Researcher: The target is an anti-sigma factor antagonist from a Bacteroidota bacterium, possibly a single domain of it. The site spans several strands and nearby loops, and the binder is a nanobody.

Target: MISISRINKAYILSFPDTSRFDIVLSKELEEQINQFTENGSCRIVLNLKGIHFIDSKGFAMLVRVAKMAEEKKYSFEICNVSEEVKELINIMDFNDVLKVFSERLVAPY

Starting nanobody, numbered sequentially: DVQLVESGGGLVQPGGSLRLSCAASGRSVSTLYMGWFRQAPGKAREFVVAIDTDGDVLDAVSLEGRFTISRDNAKNTVYLQINSLRPEDTAVYYCASREVTGGYYYTLESDFDYWGQGTLVTVSS

Modelled complex:
Amino acid sequence: MISISRINKAYILSFPDTSRFDIVLSKELEEQINQFTENGSCRIVLNLKGIHFIDSKGFAMLVRVAKMAEEKKYSFEICNVSEEVKELINIMDFNDVLKVFSERLVAPY
Amino acid sequence: DVQLVESGGGLVQPGGSLRLSCAASGRSVSTLYMGWFRQAPGKAREFVVAIDTDGDVLDAVSLEGRFTISRDNAKNTVYLQINSLRPEDTAVYYCASREVTGGYYYTLESDFDYWGQGTLVTVSS
């Protein structure tokens, strides 16, 4: 469900088998990130390529991970956000979600 | 168009090593994002490793660094070095490539435009 790749000490998390970021995927992702960050700082890149929909539980998880990254001082970045997901972010208009995507969205390496 | 032909597959013992080759034609491998996938019997095709035009390598973490990609521009060929072979590495290995368009992390089967026919690696006790 989650594909994990490595480049230049960054862990790239991708989703080859789904187009929807729902609560099931959110739980799996949060567990994986917690495992990677257990032993110190690292770089996490969430690659949303192929994701065309995120539900409210998925956005809540992203906010939690962003807060944890700040607290534990690891790098958490997001890339390849689709136009459909950008529209969802604007429609929701939640300050915490907007902050995550304004602060953590990066161009691919 | 780009054509890819894999070679070097075969029967190996656990713990052994094998080097696969992917000869490219139509374009220089120096201008392409080059990668390797594999498909075990009854399984989906999965990402193994890739190398971009700058030489940066993206590898699947689950494979524990046992798979190394390299590029030889003079021969227009990429290689996959497989070390510490295990029975679960038994699969058809595919070379794949795509145009580089903005430095995306290309790990999905759908990200790749050109595919070889595959070469079989069998790891037996």
């Amino acid at each position: 469900m989650i594909s994990i790749s490595r480049i230049n000490k960054a862990y790239i998390l991708s989703f080859p088998d789904t187009s929807r970021f729902d609560i099931v995927l959110s739980k799996e992702l949060e567990e994986q990130i917690n495992q990677f960050t257990e032993n110190g700082s690292c770089r996490i890149v969430l690659n949303l390529k192929g994701i065309h929909f995120i539900d409210s539980k998925g956005f809540a998880m992203l906010v939690r991970v962003a807060k944890m990254a700040e607290e534990k001082k690891y790098s958490f970045e997001i890339c390849n956000v689709s136009e459909e997901v950008k529209e969802l972010i604007n429609i929701m208009d939640f300050n915490d979600v907007l902050k995550v995507f304004s602060e953590r969205l990066v161009a691919p390496y | 168009d780009v054509q890819l032909v894999e070679s070097g597959g075969g029967l190996v013992q656990p713990g052994g090593s094998l080097r696969l080759s992917c000869a490219a034609s139509g374009r220089s491998v120096s201008t392409l994002y080059m990668g390797w996938f594999r498909q075990a019997p009854g399984k989906a095709r999965e990402f193994v490793v890739a190398i971009d035009t700058d030489g940066d390598v993206l590898d699947a973490v689950s494979l524990e660094g046992r798979f190394t990609i390299s590029r030889d521009n003079a021969k227009n060929t990429v290689y996959l070095q497989i070390n510490s072979l295990r029975p679960e590495d038994t699969a058809v290995y595919y070379c794949a490539s795509r145009e580089v368009t903005g430095g995306y992390y290309y790990t999905l089967e759908s990200d790749f435009d050109y595919w070889g026919q595959g070469t079989l690696v069998t790891v037996s006790s």

How do they meet?

Modeller: All structures and outcomes here are computed, and none is measured. In the binder, CDR2's L58 rests on target S5, R6 and I7. Binder D59 and framework V61 pair backbones with target R6 and I4, respectively, and D59 also salt-bridges R6. In CDR3, Y105 covers target I7, I12, V45 and C79, while binder D111 salt-bridges target K49.

Researcher: Call the best design so far the parent. What does the mutation D59Y do to it?

Modeller: The predicted effect is negative. Tyrosine cannot keep the salt bridge to target R6, which may be why this candidate has no reliable placement.

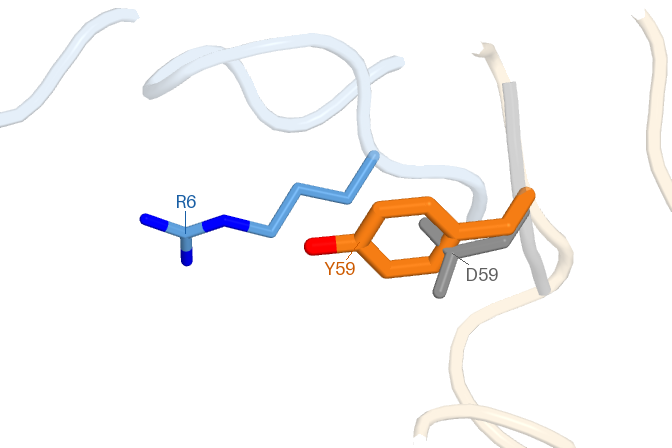
D59Y beside target R6, with the old side chain gray, the new one orange and target residues blue. Each close-up shows one of several predicted models, with close polar atoms joined by dashes; the text counts only contacts that most of the models share.

Researcher: What about D56E, L58I and Y105L?

Modeller: Predicted binding is essentially unchanged, so the parent stays. In CDR2, E56 gains a hydrogen bond to target N8, and I58 keeps leucine's contacts. Binder L105 reaches only target I12, losing the rest of tyrosine's patch and a backbone hydrogen bond to target N47. Gains and losses may cancel.

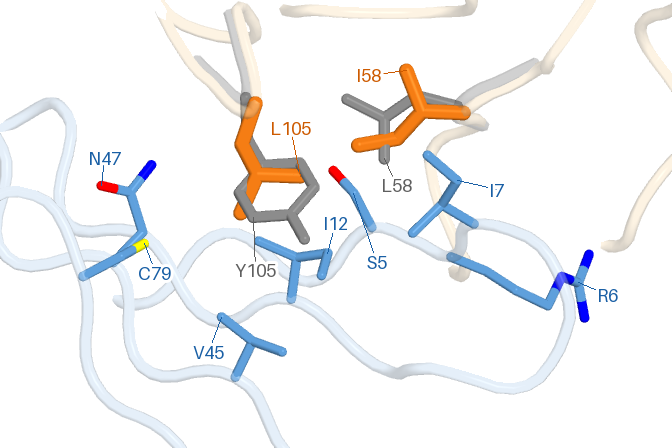
Y105L and L58I with target S5, R6, I7, I12, V45, N47 and C79.

Researcher: And D52E, Y104I and L108D?

Modeller: This candidate is predicted to bind worse, and its position is uncertain. Binder D52 has no stable contact to lose, but the parent's Y104 leans on target P108, and its L108 on target P16 and K49. Disturbing that CDR3 packing is a plausible cause.

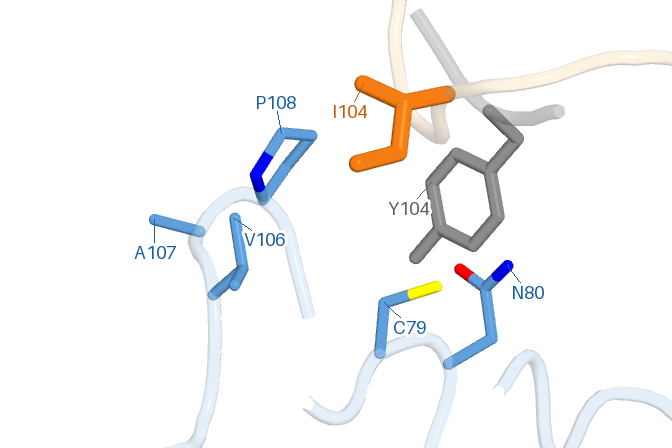
Y104I near target C79, N80, V106, A107 and P108.

Researcher: How do D56T, V57T and F112Y fare?

Modeller: The modelled interface improves, making this the parent. Binder T56 settles against target I7, which aspartate only grazes, and its methyl group may suit that nonpolar neighbour. Binder T57 stays marginal and Y112 has no lasting contact, though no mutation is isolated.

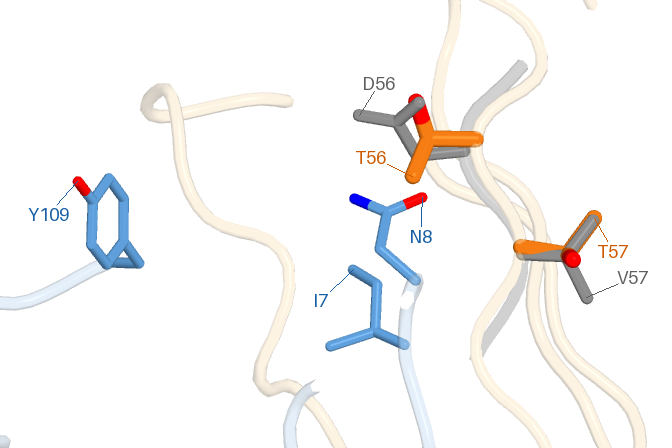
V57T and D56T with target I7, N8 and Y109.

Researcher: What happens with T107Y in CDR3?

Modeller: It is predicted to diminish binding sharply. Threonine hydrogen-bonds to target S14, whereas tyrosine yields no dependable complex. The ring is probably too large there.

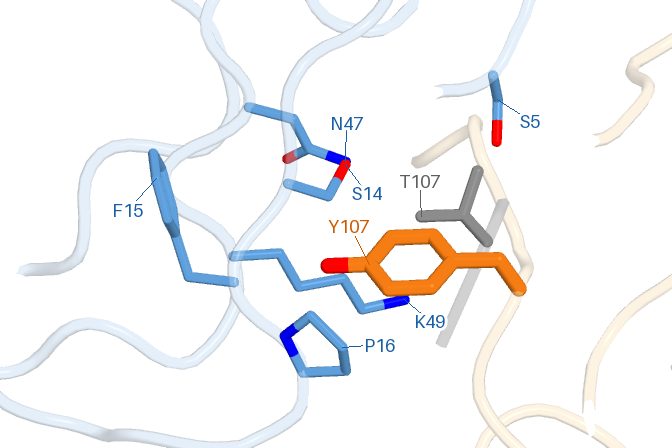
T107Y among target S5, S14, F15, P16, N47 and K49.

Researcher: Suppose D59Y, G103W and Y105L come together?

Modeller: The predicted effect is strongly negative, with no settled arrangement. The salt bridge to target R6 and the ring over the hydrophobic patch both go, while tryptophan replaces a CDR3 glycine that skims target Y109. Any of these could contribute.

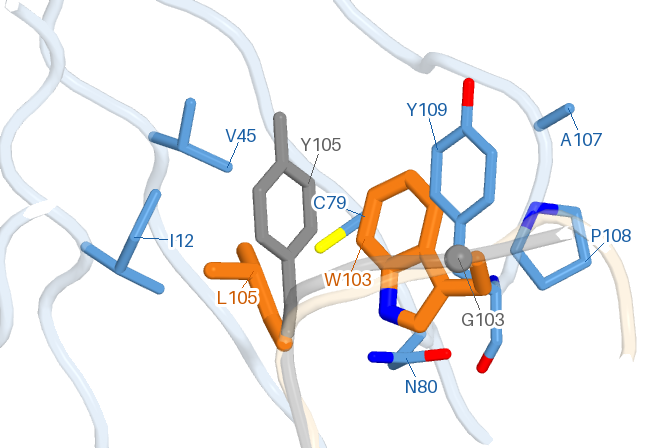
Y105L and G103W laid onto the parent's pose, near target I12, V45, C79 and Y109.

Researcher: And L58M with Y106S?

Modeller: The modelled interface deteriorates badly, and the binder cannot be placed reliably. Methionine may fit target S5, R6 and I7 less well than leucine. Binder Y106 has no persistent target contact, but might support CDR3's shape.

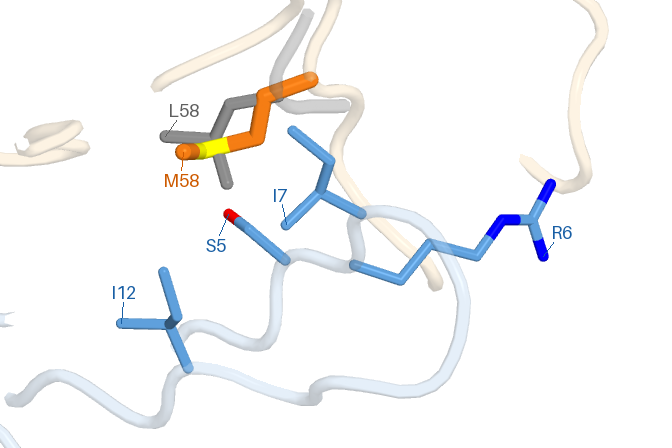
L58M beside target S5, R6, I7 and I12.

Researcher: What about L58Q with T107S?

Modeller: The pair is predicted to boost binding and is carried forward. Binder Q58 adds a hydrogen bond to target S5 while still lying against S5 and I7, and binder S107 preserves the bond to target S14. Framework F47 also meets target S5. These gains apparently outweigh losing binder V61's contact with target R6 and binder Y105's bond to target N47.

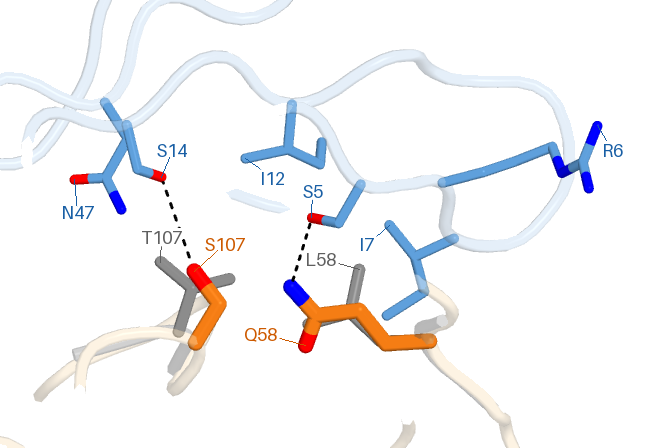
L58Q and T107S with target S5, R6, I7, I12, S14 and N47.

Researcher: How about Y33P, D59L and L108V?

Modeller: That candidate is predicted to bind far worse. Binder L59 keeps the backbone bond to target R6 but loses the salt bridge, although binder E64 forms one instead. Binder V108 gives up leucine's packing against target P16 and K49, perhaps being too short. CDR1 position 33 makes no regular contact either way.

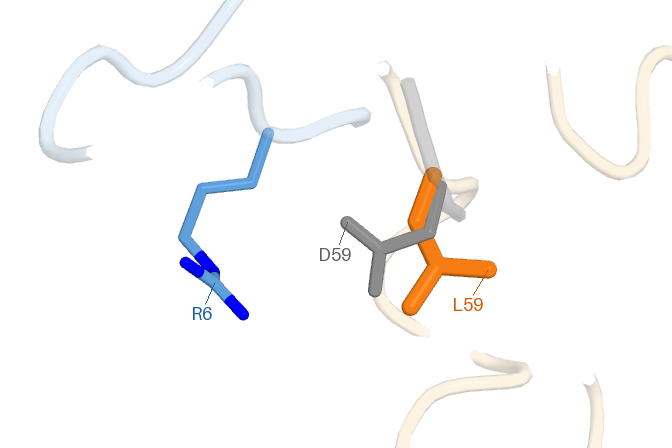
D59L beside target R6.

Researcher: What does D52L do alone?

Modeller: The predicted effect is neutral, and the parent stays. Leucine gives this CDR2 position a new contact with target I7, without evident benefit.

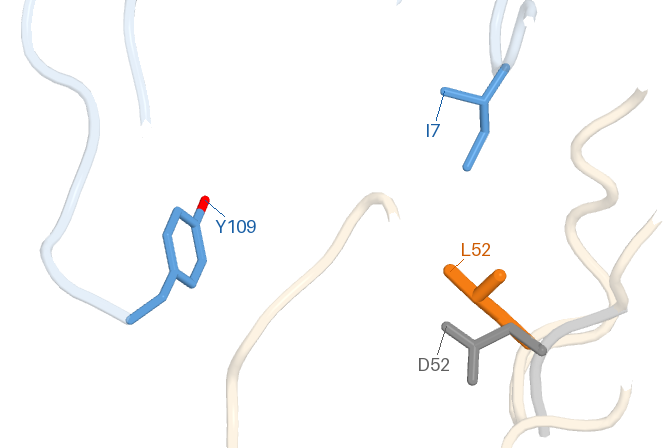
D52L near target I7 and Y109.

Researcher: And D52L with Y33V and G103E?

Modeller: The predicted effect is positive, so all three enter the parent. Binder L52 again meets target I7, binder V33 stays out of contact, and binder E103 newly brushes target K49, a complementary charge. Since D52L alone is neutral, the other mutations or the combination presumably matter, but the contacts explain little.

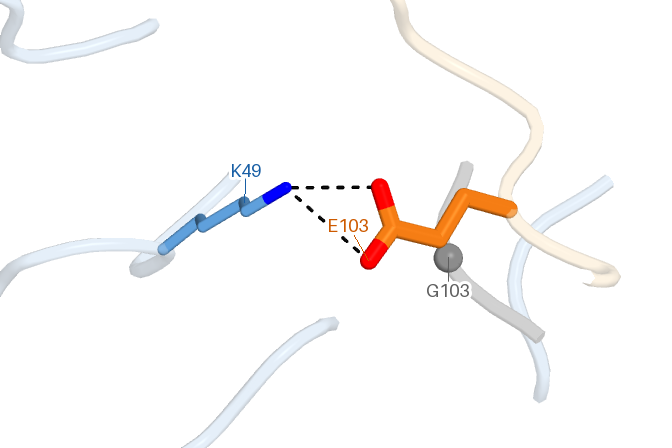
G103E near target K49.

Researcher: What follows from Y104K?

Modeller: This candidate is predicted to bind better and becomes the parent. Tyrosine lies against target A107, P108 and Y109 and hydrogen-bonds to P108's backbone, while lysine only grazes target I7 and P108. The contacts do not explain the gain.

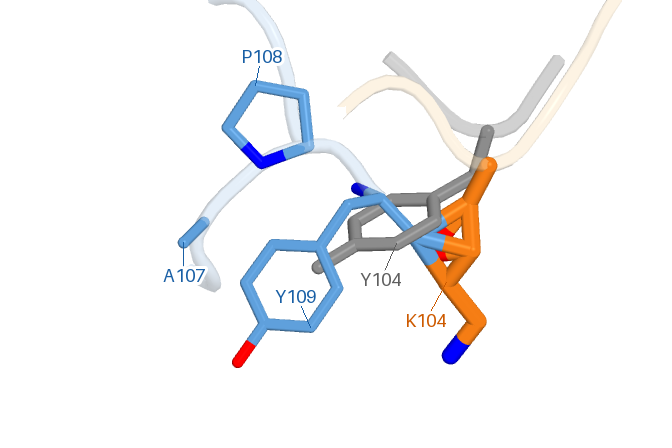
Y104K with target A107, P108 and Y109.

Researcher: What about E103G with D111S?

Modeller: They are predicted to diminish binding greatly, leaving no trustworthy placement. The parent's E103 only skims target N80 and P108, so losing the salt bridge between binder D111 and target K49 seems the likelier cause, though the two are not separated.

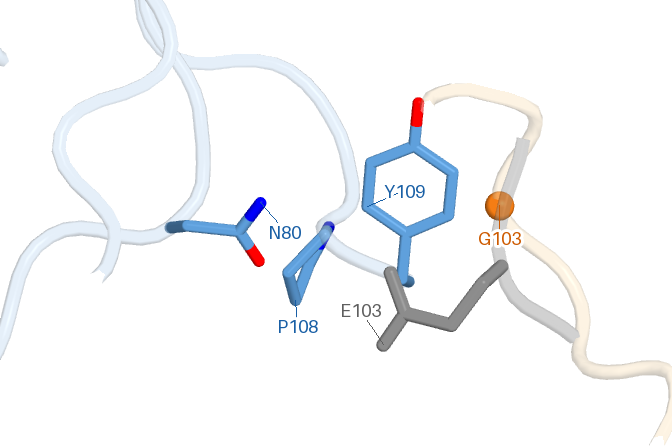
E103G near target N80, P108 and Y109.

Researcher: And Q58N with S107K?

Modeller: The modelled interface deteriorates severely, with no clear binding mode. The parent's hydrogen bonds to target S5 and S14 are both at stake: asparagine may fall short of S5, and lysine may crowd S14.

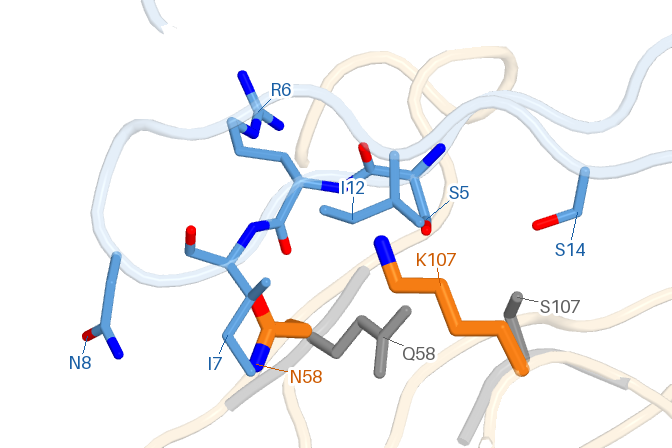
S107K and Q58N laid onto the parent's pose, near target S5, I7 and S14.

Researcher: How do G102F, K104F and D111Y fare?

Modeller: Their predicted effect is heavily negative, and the complex is poorly defined. Rings replace two CDR3 residues that lightly touch target P108, and also the aspartate paired with target K49. Crowding or the lost charges could be responsible.

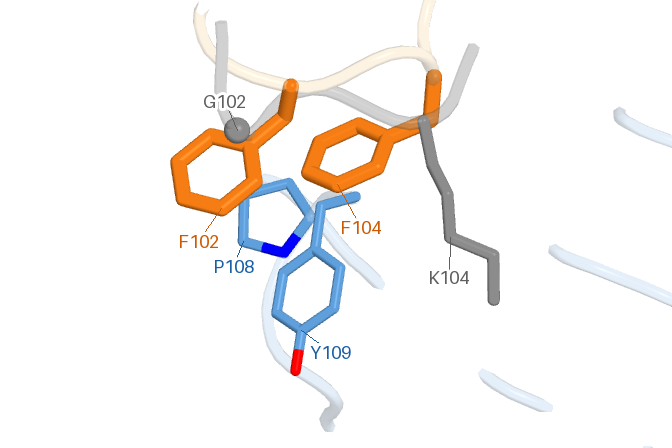
K104F and G102F laid onto the parent's pose, near target P108 and Y109.

Researcher: What about D59Y, G102W and K104M?

Modeller: This candidate is predicted to bind much worse. Binder W102 and M104 turn glancing contacts with target P108 into packing, and binder E103 salt-bridges target K49. Binder Y59 keeps the backbone bond and rests on target R6, but loses the charge pairing, which may outweigh those additions.

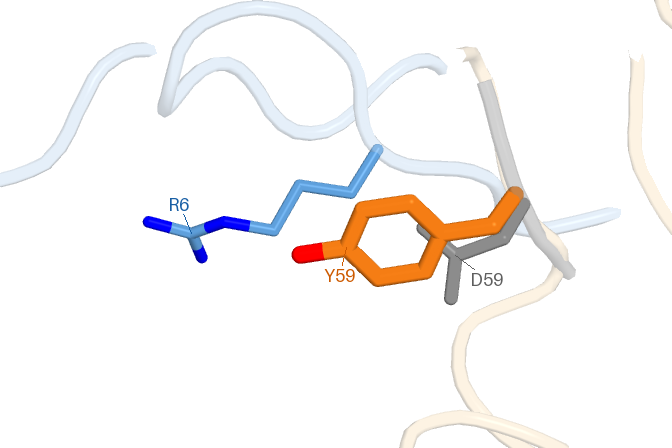
D59Y beside target R6.

Researcher: And G102V alone?

Modeller: The modelled interface improves, and the mutation is kept. Valine, like glycine, only brushes target P108, but binder E103 gains a hydrogen bond to target N80. Valine may steady the loop by restricting its backbone.

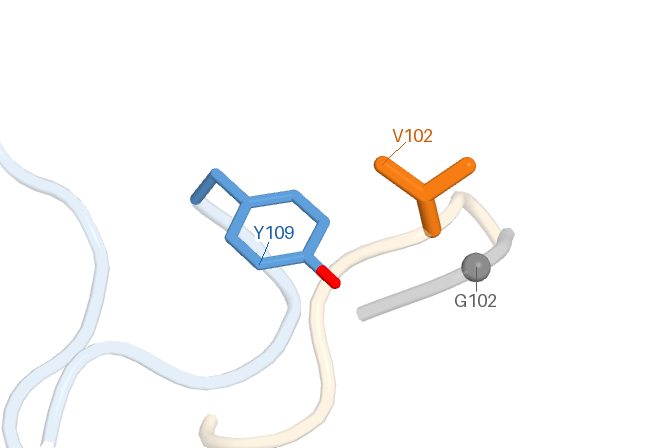
G102V near target Y109.

Researcher: Which design comes out best?

Modeller: That G102V candidate, which is predicted to bind far better than the start, with a confidently modelled interface. It carries Y33V, D52L, D56T, V57T, L58Q, G102V, G103E, Y104K, T107S and F112Y.

Its sequence: DVQLVESGGGLVQPGGSLRLSCAASGRSVSTLVMGWFRQAPGKAREFVVAILTDGTTQDAVSLEGRFTISRDNAKNTVYLQINSLRPEDTAVYYCASREVTVEKYYSLESDYDYWGQGTLVTVSS

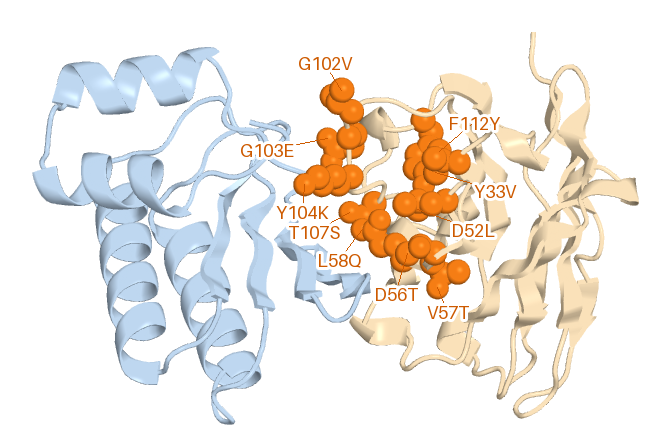
The whole final complex, with the target pale blue, the binder pale orange and side chains that differ from the start as orange spheres.

Researcher: What does this target want from a binder?

Modeller: The predictions favor backbone pairing with target I4 and R6 through binder V61 and D59, a glutamine at 58 reaching target S5, and nonpolar surface from binder L52 and T56 against target I7. In CDR3, they favor a small hydroxyl at 107 for target S14, leucine at 108 against target P16, and aspartate at 111 for target K49. Binder Y105 covers the hydrophobic patch, though leucine is tolerated in one combination. Valine suits binder position 102, with E103 bonding to target N80 and K104, in the final model, to target A107's backbone.

The predictions disfavor bulk at binder position 107, and possibly aromatic rings at 102, seen only alongside other mutations. Every candidate replacing binder D59 or D111 fares worse, so both acids look worth keeping, although D111 is never changed alone and the final model lacks D59's salt bridge.